# A nanobody against a DprA winged helix domain

The target was a DprA winged helix domain-containing protein from Acidobacteriota: MRTVAKEHVAQPDDGESIDALLRRIIGEYREMPGLCLTAPQAQRLWHLDAAMCDCILAILVDQGFLIRTNRGLYVRRE

The starting nanobody, numbered sequentially along its chain, was: QVKLEESGGGSVQTGGSLRLTCAASGRTSSTRAMGWFRQAPGKEREFVSGIFRVGSFTGYADSVKGRFTISRDNAKNTVDLQMNSLKPEDTAIYYCAAAEFVYLLSDTDEYKYWGQGTQVTVSS

The predicted pose of the binder on its target:
């Protein structure tokens, strides 16, 4: 059966896909509170290119949801 | 305390353009996102567009994508909404809003500060 996600993914417009991505990523950290990712690991996990991933990580750090450790790991702020 | 003041509203014909500006004053360093919402008579307030203070991401409601552009001027603490190809359905009071914390730009409940609103009327 053809999956719906393939035809409905990756619109050029960022609006609704940004909120959808953020909702998913926040949900993953809530389900796995000890989740600990480098930027390359996050790119692979979330299927994002480097620029998109860096922007999302910057937003989540600025919002206080994540912290970036000295070793470049992104972890949930306790 | 953050104060928001909208400007740029008015009346235009279908197909016209308007540019709304929201000026923020006060403790603006505590806001991490700003957005535009609108409310037409008899309807609930709905998300139009939003922007995080960091990164390059913007959000748009499906009904305005491709026609509206949000931008931020860090030097002036303003956020603009350029509205092109206006339709009668865009007629509403447009509100600027700001959040100290918001993860989803479209989440109305996360916006703590609101402007008074500016009327936009698009005639046939």
């Amino acid at each position: 059966m053809r999956t719906v996600a393939k035809e409905h993914v990756a619109q050029p417009d960022d609006g609704e896909s940004i909120d959808a991505l953020l909702r998913r990523i926040i949900g993953e950290y809530r389900e796995m509170p000890g989740l600990c990712l480098t930027a390359p690991q996050a790119q692979r996990l979330w299927h994002l290119d480097a620029a998109m991933c860096d922007c999302i990580l910057a937003i989540l750090v600025d919002q206080g949801f994540l912290i970036r450790t000295n070793r470049g790991l992104y972890v949930r702020r306790e | 305390q953050v104060k928001l003041e909208e400007s740029g509203g008015g009346s235009v014909q279908t197909g016209g353009s308007l540019r709304l500006t929201c000026a923020a004053s006060g403790r603006t360093s505590s806001t991490r996102a700003m957005g535009w919402f609108r409310q037409a008579p008899g309807k609930e307030r709905e998300f139009v567009s939003g922007i995080f203070r960091v990164g390059s991401f913007t959000g748009y409601a499906d009904s305005v994508k491709g026609r509206f552009t949000i931008s931020r001027d860090n030097a002036k603490n303003t956020v603009d909404l350029q509205m092109n190809s206006l339709k009668p359905e865009d007629t509403a009071i447009y509100y600027c809003a700001a959040a100290e914390f918001v993860y989803l730009l479209s989440d109305t409940d996360e916006y703590k500060y609101w402007g008074q609103g500016t009327q936009v009327t698009v005639s046939s």

All structures and binding outcomes described here were computed predictions, and none was measured in an experiment.

## The hydrophobic contacts of CDR2 and CDR3

The first trial changed the binder's phenylalanine 57 to leucine, and the modelled interface improved greatly. This CDR2 position lay against the target's Ile18, Met52, Cys55, Ile56 and Ile59 with either side chain. Since the partners were unchanged, the smaller, more flexible leucine may simply have fitted this nonpolar patch better than a flat ring. Leu57 was carried forward.

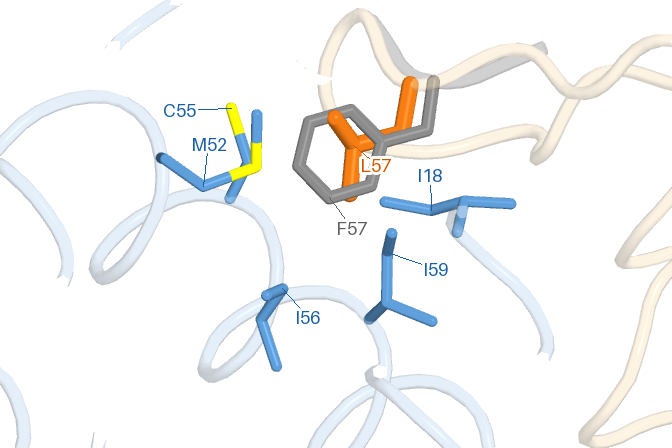
Phenylalanine 57 to leucine, with the old side chain gray, the new one orange and the target's Ile18, Met52, Cys55, Ile56 and Ile59 blue. Each close-up shows one of several predicted models, with close polar atoms joined by dashes; the discussion ignores those that don't recur across predictions.

The second trial combined valine 54 to aspartate in CDR2 with tyrosine 103 to phenylalanine, leucine 104 to phenylalanine and serine 106 to glycine in CDR3. The modelled interface deteriorated sharply, with no reliable placement of the binder. Aspartate put a negative charge where valine had touched the target's Asp62, and glycine removed a hydroxyl that had bonded to its Asp19. Either could have hurt, but no single mutation could be blamed.

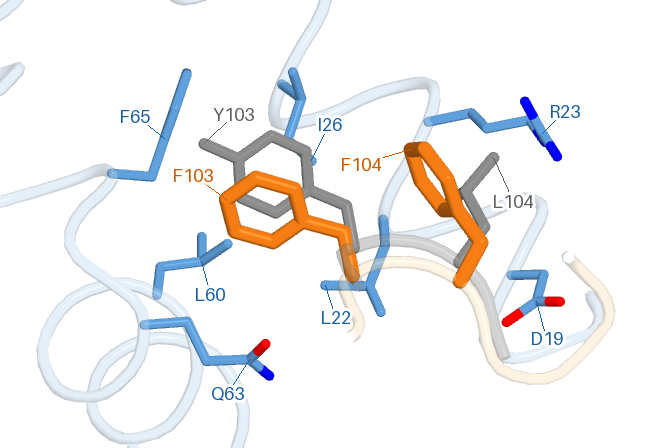
Tyrosine 103 and leucine 104, each to phenylalanine, near the target's Asp19, Leu22, Arg23, Ile26, Gln63 and Phe65.

Changing tyrosine 103 to leucine on its own improved the modelled interface. Leucine kept the tyrosine's contacts with the target's Ile26, Gln63 and Phe65, suggesting that this site needed nonpolar surface more than a ring or hydroxyl. Leu103 joined Leu57 in the best design so far.

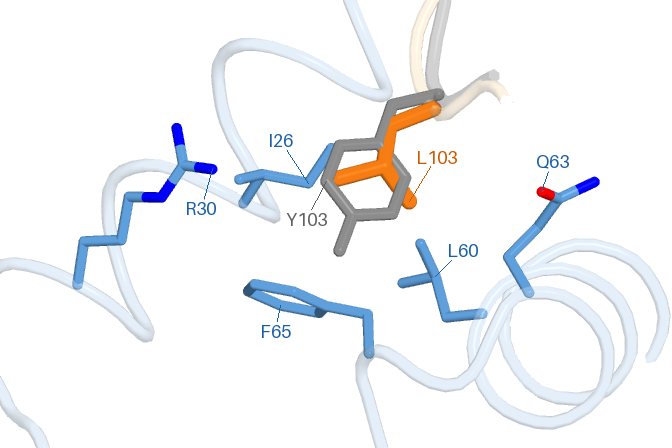
Tyrosine 103 to leucine among the target's Ile26, Arg30, Leu60, Gln63 and Phe65.

The next trial changed arginine 32 to tyrosine, valine 54 to leucine, leucine 104 to tyrosine and serine 106 to histidine. The modelled interface deteriorated severely, and the complex could no longer be predicted with confidence. The mutations spanned all three CDRs, disturbing residues that had met the target around both Asp19 and Asp62, so their effects could not be separated.

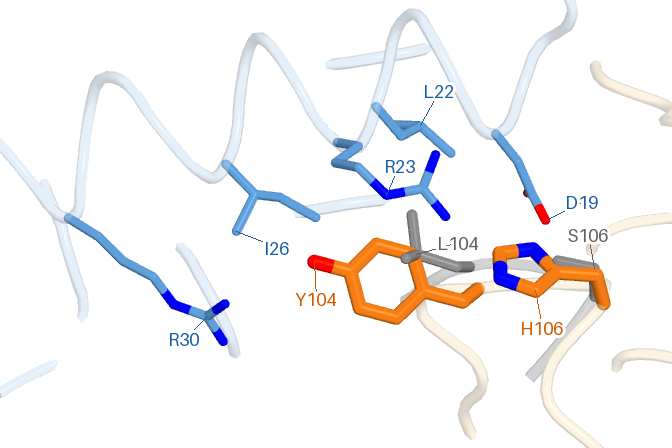
Leucine 104 to tyrosine and serine 106 to histidine, laid onto the earlier pose beside the target's Asp19, Leu22, Arg23, Ile26 and Arg30.

With leucine 104 to threonine alone, the modelled interface also deteriorated greatly. Leucine had rested against Asp19, Leu22 and Arg23 on a target helix, whereas the shorter, more polar threonine no longer reached Leu22. Losing that hydrophobic contact was a likely cause, and Leu104 stayed.

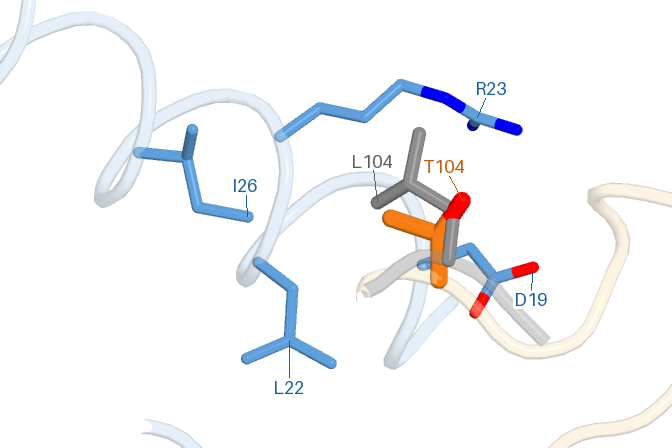
Leucine 104 to threonine beside the target's Asp19, Leu22, Arg23 and Ile26.

## CDR2 along the target's Ile59 and Asp62

Valine 54 to alanine made the modelled interface deteriorate. Valine had touched the target's Ala58 and Asp62, while alanine touched Ile59 and Asp62. A lone methyl group probably covered less of this helix, and valine was retained.

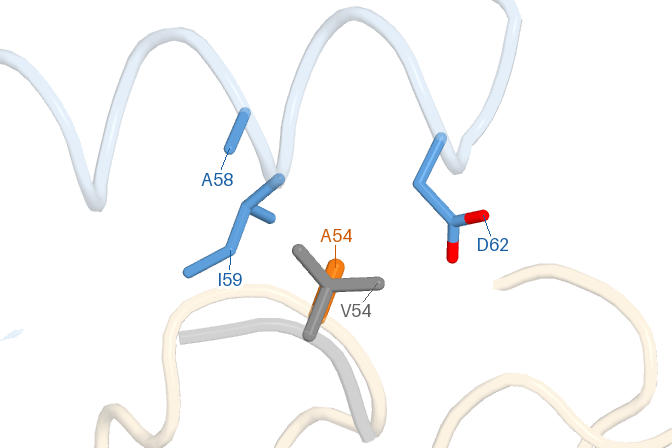
Valine 54 to alanine against the target's Ala58, Ile59 and Asp62.

Arginine 53 to lysine left the modelled interface essentially unchanged. Arginine had formed a salt bridge with the target's Asp62, but lysine made no lasting contact despite its similar charge. The bridge apparently contributed little, and the mutation was not adopted.

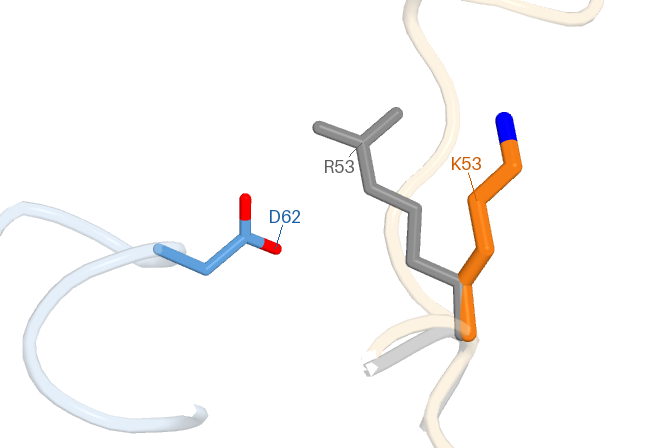
Arginine 53 to lysine near the target's Asp62.

When phenylalanine 52 was changed to isoleucine, the modelled interface deteriorated so far that no dependable binding pose remained. The ring had lain against the target's Leu22 and Ile59, spanning two helices. Isoleucine is also hydrophobic, but was presumably too short or wrongly shaped to fill that space. Phe52 was kept.

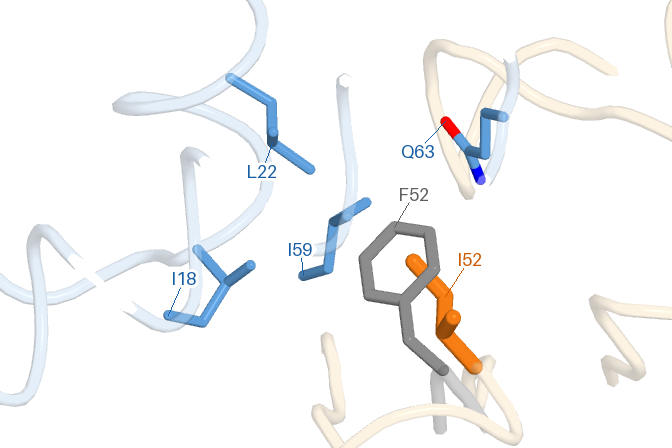
Phenylalanine 52 to isoleucine near the target's Ile18, Leu22, Ile59 and Gln63.

Arginine 53 to serine made no appreciable difference to the modelled interface. Serine gave up both the positive charge and the salt bridge to the target's Asp62, and found no regular partner. Arg53 remained, although this second substitution again suggested that it was dispensable.

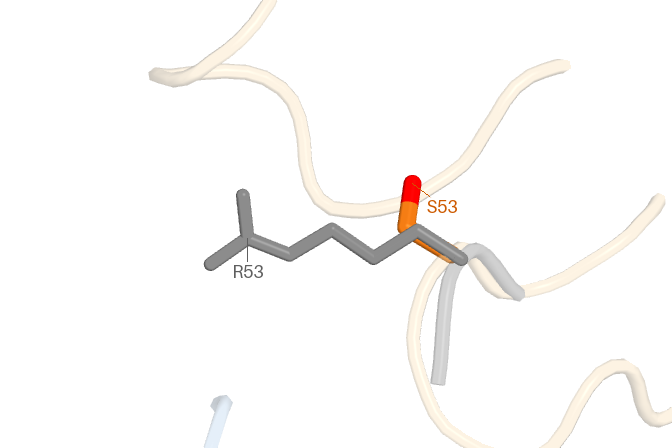
Arginine 53 to serine, with the old binder laid onto the new pose and no target residue close enough to draw.

## The loops facing the target's Gln63 and Asp19

After phenylalanine 101 to leucine in CDR3, the modelled interface deteriorated. Both side chains touched the target's Gln63, so the contacts did not explain the loss. A flat ring may have covered the glutamine better, and Phe101 was retained.

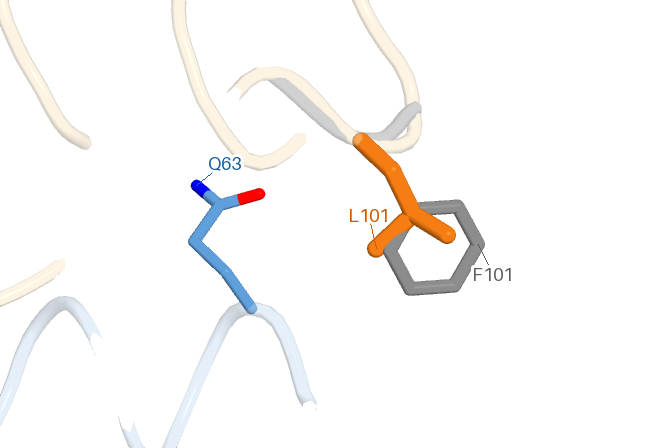
Phenylalanine 101 to leucine at the target's Gln63, with the old binder laid onto the new pose.

Leucine 105 to tyrosine caused a large deterioration in the modelled interface. Leucine's backbone had formed a hydrogen bond with the target's Asp19. Tyrosine lost that bond and instead leaned on Ile18 and Asp19, while the binder's Phe52 gained contact with the target's Gln63. The bulky ring may have displaced the loop backbone, a cost that the new contacts did not repay.

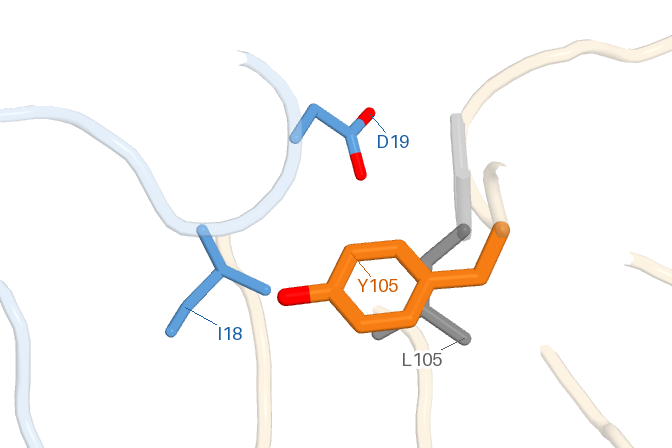
Leucine 105 to tyrosine beside the target's Ile18 and Asp19, with the old binder laid onto the new pose.

The modelled interface deteriorated with leucine 105 to isoleucine too, though less severely. The backbone bond to the target's Asp19 survived, but the binder shifted and its Leu57 lost touch with the target's Cys55. Branching next to the backbone may have altered how the loop sat. Leu105 stayed.

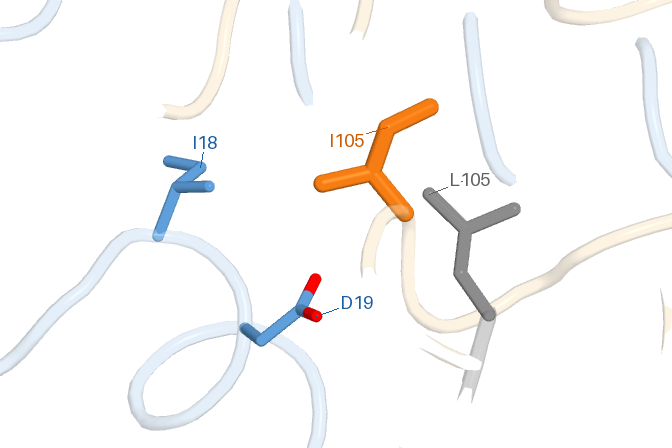
Leucine 105 to isoleucine beside the target's Ile18 and Asp19.

A further trial joined glycine 55 to alanine, phenylalanine 101 to tyrosine, valine 102 to isoleucine and leucine 105 to isoleucine, and the modelled interface held about level. The binder's Ala55 settled against the target's Cys55, which glycine had only grazed and Leu57 now left. Tyr101 still touched the target's Gln63, and the backbones of Ile102 and Ile105 kept their bonds to Gln63 and Asp19, respectively. Because Ile105 alone had been unfavorable, the other mutations seemed collectively to offset it. None was carried forward.

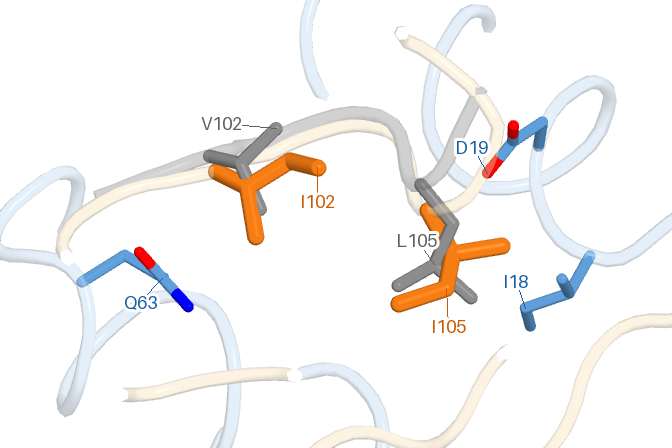
Leucine 105 and valine 102, each to isoleucine, with the target's Ile18, Asp19 and Gln63.

Arginine 32 to leucine in CDR1 made the modelled interface deteriorate drastically, leaving the binder's position uncertain. Arginine had lain against the target's Asp62 and Gln63, with a hydrogen bond to the Asp62 backbone and another from its own backbone to Gln63. Leucine has neither the reach nor the side-chain hydrogen bond donors of arginine, which probably explained the loss. Arg32 was kept.

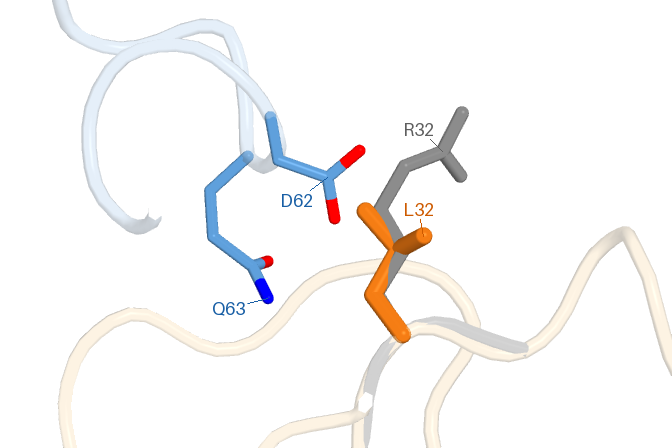
Arginine 32 to leucine, laid onto the earlier pose beside the target's Asp62 and Gln63.

## The CDR2 turn and the contact with Leu22

Valine 54 to alanine, glycine 55 to alanine, serine 56 to glycine and glutamate 110 to lysine were tried together, and the modelled interface improved. The binder shifted, with Ala54 meeting the target's Ile59 and Asp62, and Ala55 taking over the Cys55 contact from Leu57. Gly56 just brushed the target's Glu7, and the binder's Thr58 gained a hydrogen bond to the target's Gln11. Position 110 in CDR3 had no persistent contact before or after.

Ala54 had been unfavorable alone, so its effect may have depended on its neighbors in a reseated turn. No one mutation could be credited, and all four entered the best design so far.

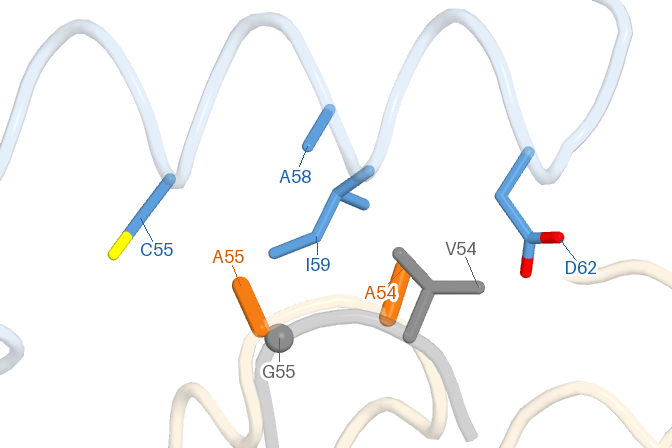
Valine 54 and glycine 55, each to alanine, against the target's Cys55, Ala58, Ile59 and Asp62.

On that background, leucine 104 to valine made the modelled interface deteriorate. Like threonine, valine kept the target's Asp19 and Arg23 but fell short of Leu22. The pose moved, and the binder's Ala55 gained contact with the target's Ile59 while Thr58 lost its bond to Gln11. Since valine is nonpolar, the result suggested that length mattered here as well as hydrophobicity. Leu104 was retained.

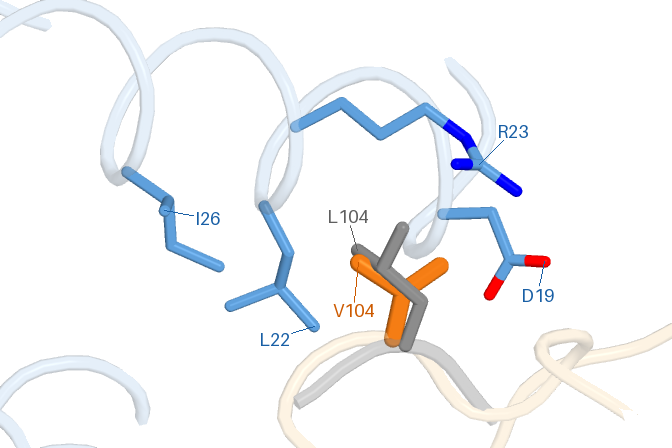
Leucine 104 to valine beside the target's Asp19, Leu22, Arg23 and Ile26.

## What the target favored

The best design overall carried Ala54, Ala55, Gly56, Leu57, Leu103 and Lys110, and its confidently modelled interface was greatly improved over the start: QVKLEESGGGSVQTGGSLRLTCAASGRTSSTRAMGWFRQAPGKEREFVSGIFRAAGLTGYADSVKGRFTISRDNAKNTVDLQMNSLKPEDTAIYYCAAAEFVLLLSDTDKYKYWGQGTQVTVSS

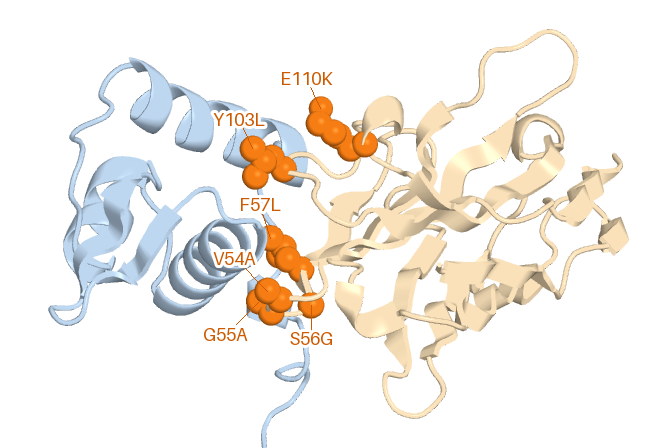
The final complex, with the target pale blue, the binder pale orange and side chains that differ from the start as orange spheres.

The predictions favored nonpolar side chains matched in shape to each site. Leucine was preferred to the original aromatic at binder position 57, beside the target's Ile18, Met52 and Ile59, and at 103, beside its Ile26 and Phe65. Rings were favored at 52, across the target's Leu22 and Ile59, and at 101, against its Gln63. Position 104 called for leucine's reach to Leu22.

The favored polar contacts came from the binder's Arg32 at the target's Asp62 and Gln63, the Val102 backbone at Gln63, and the Leu105 backbone and Ser106 at Asp19, although positions 102 and 106 were never varied alone. The Arg53 salt bridge appeared optional, and the small residues at 54 to 56 were supported only as a set with Lys110.

The predictions argued against leucine at 32, isoleucine at 52, short branched side chains at 104, and lone changes to alanine at 54, leucine at 101, or tyrosine or isoleucine at 105.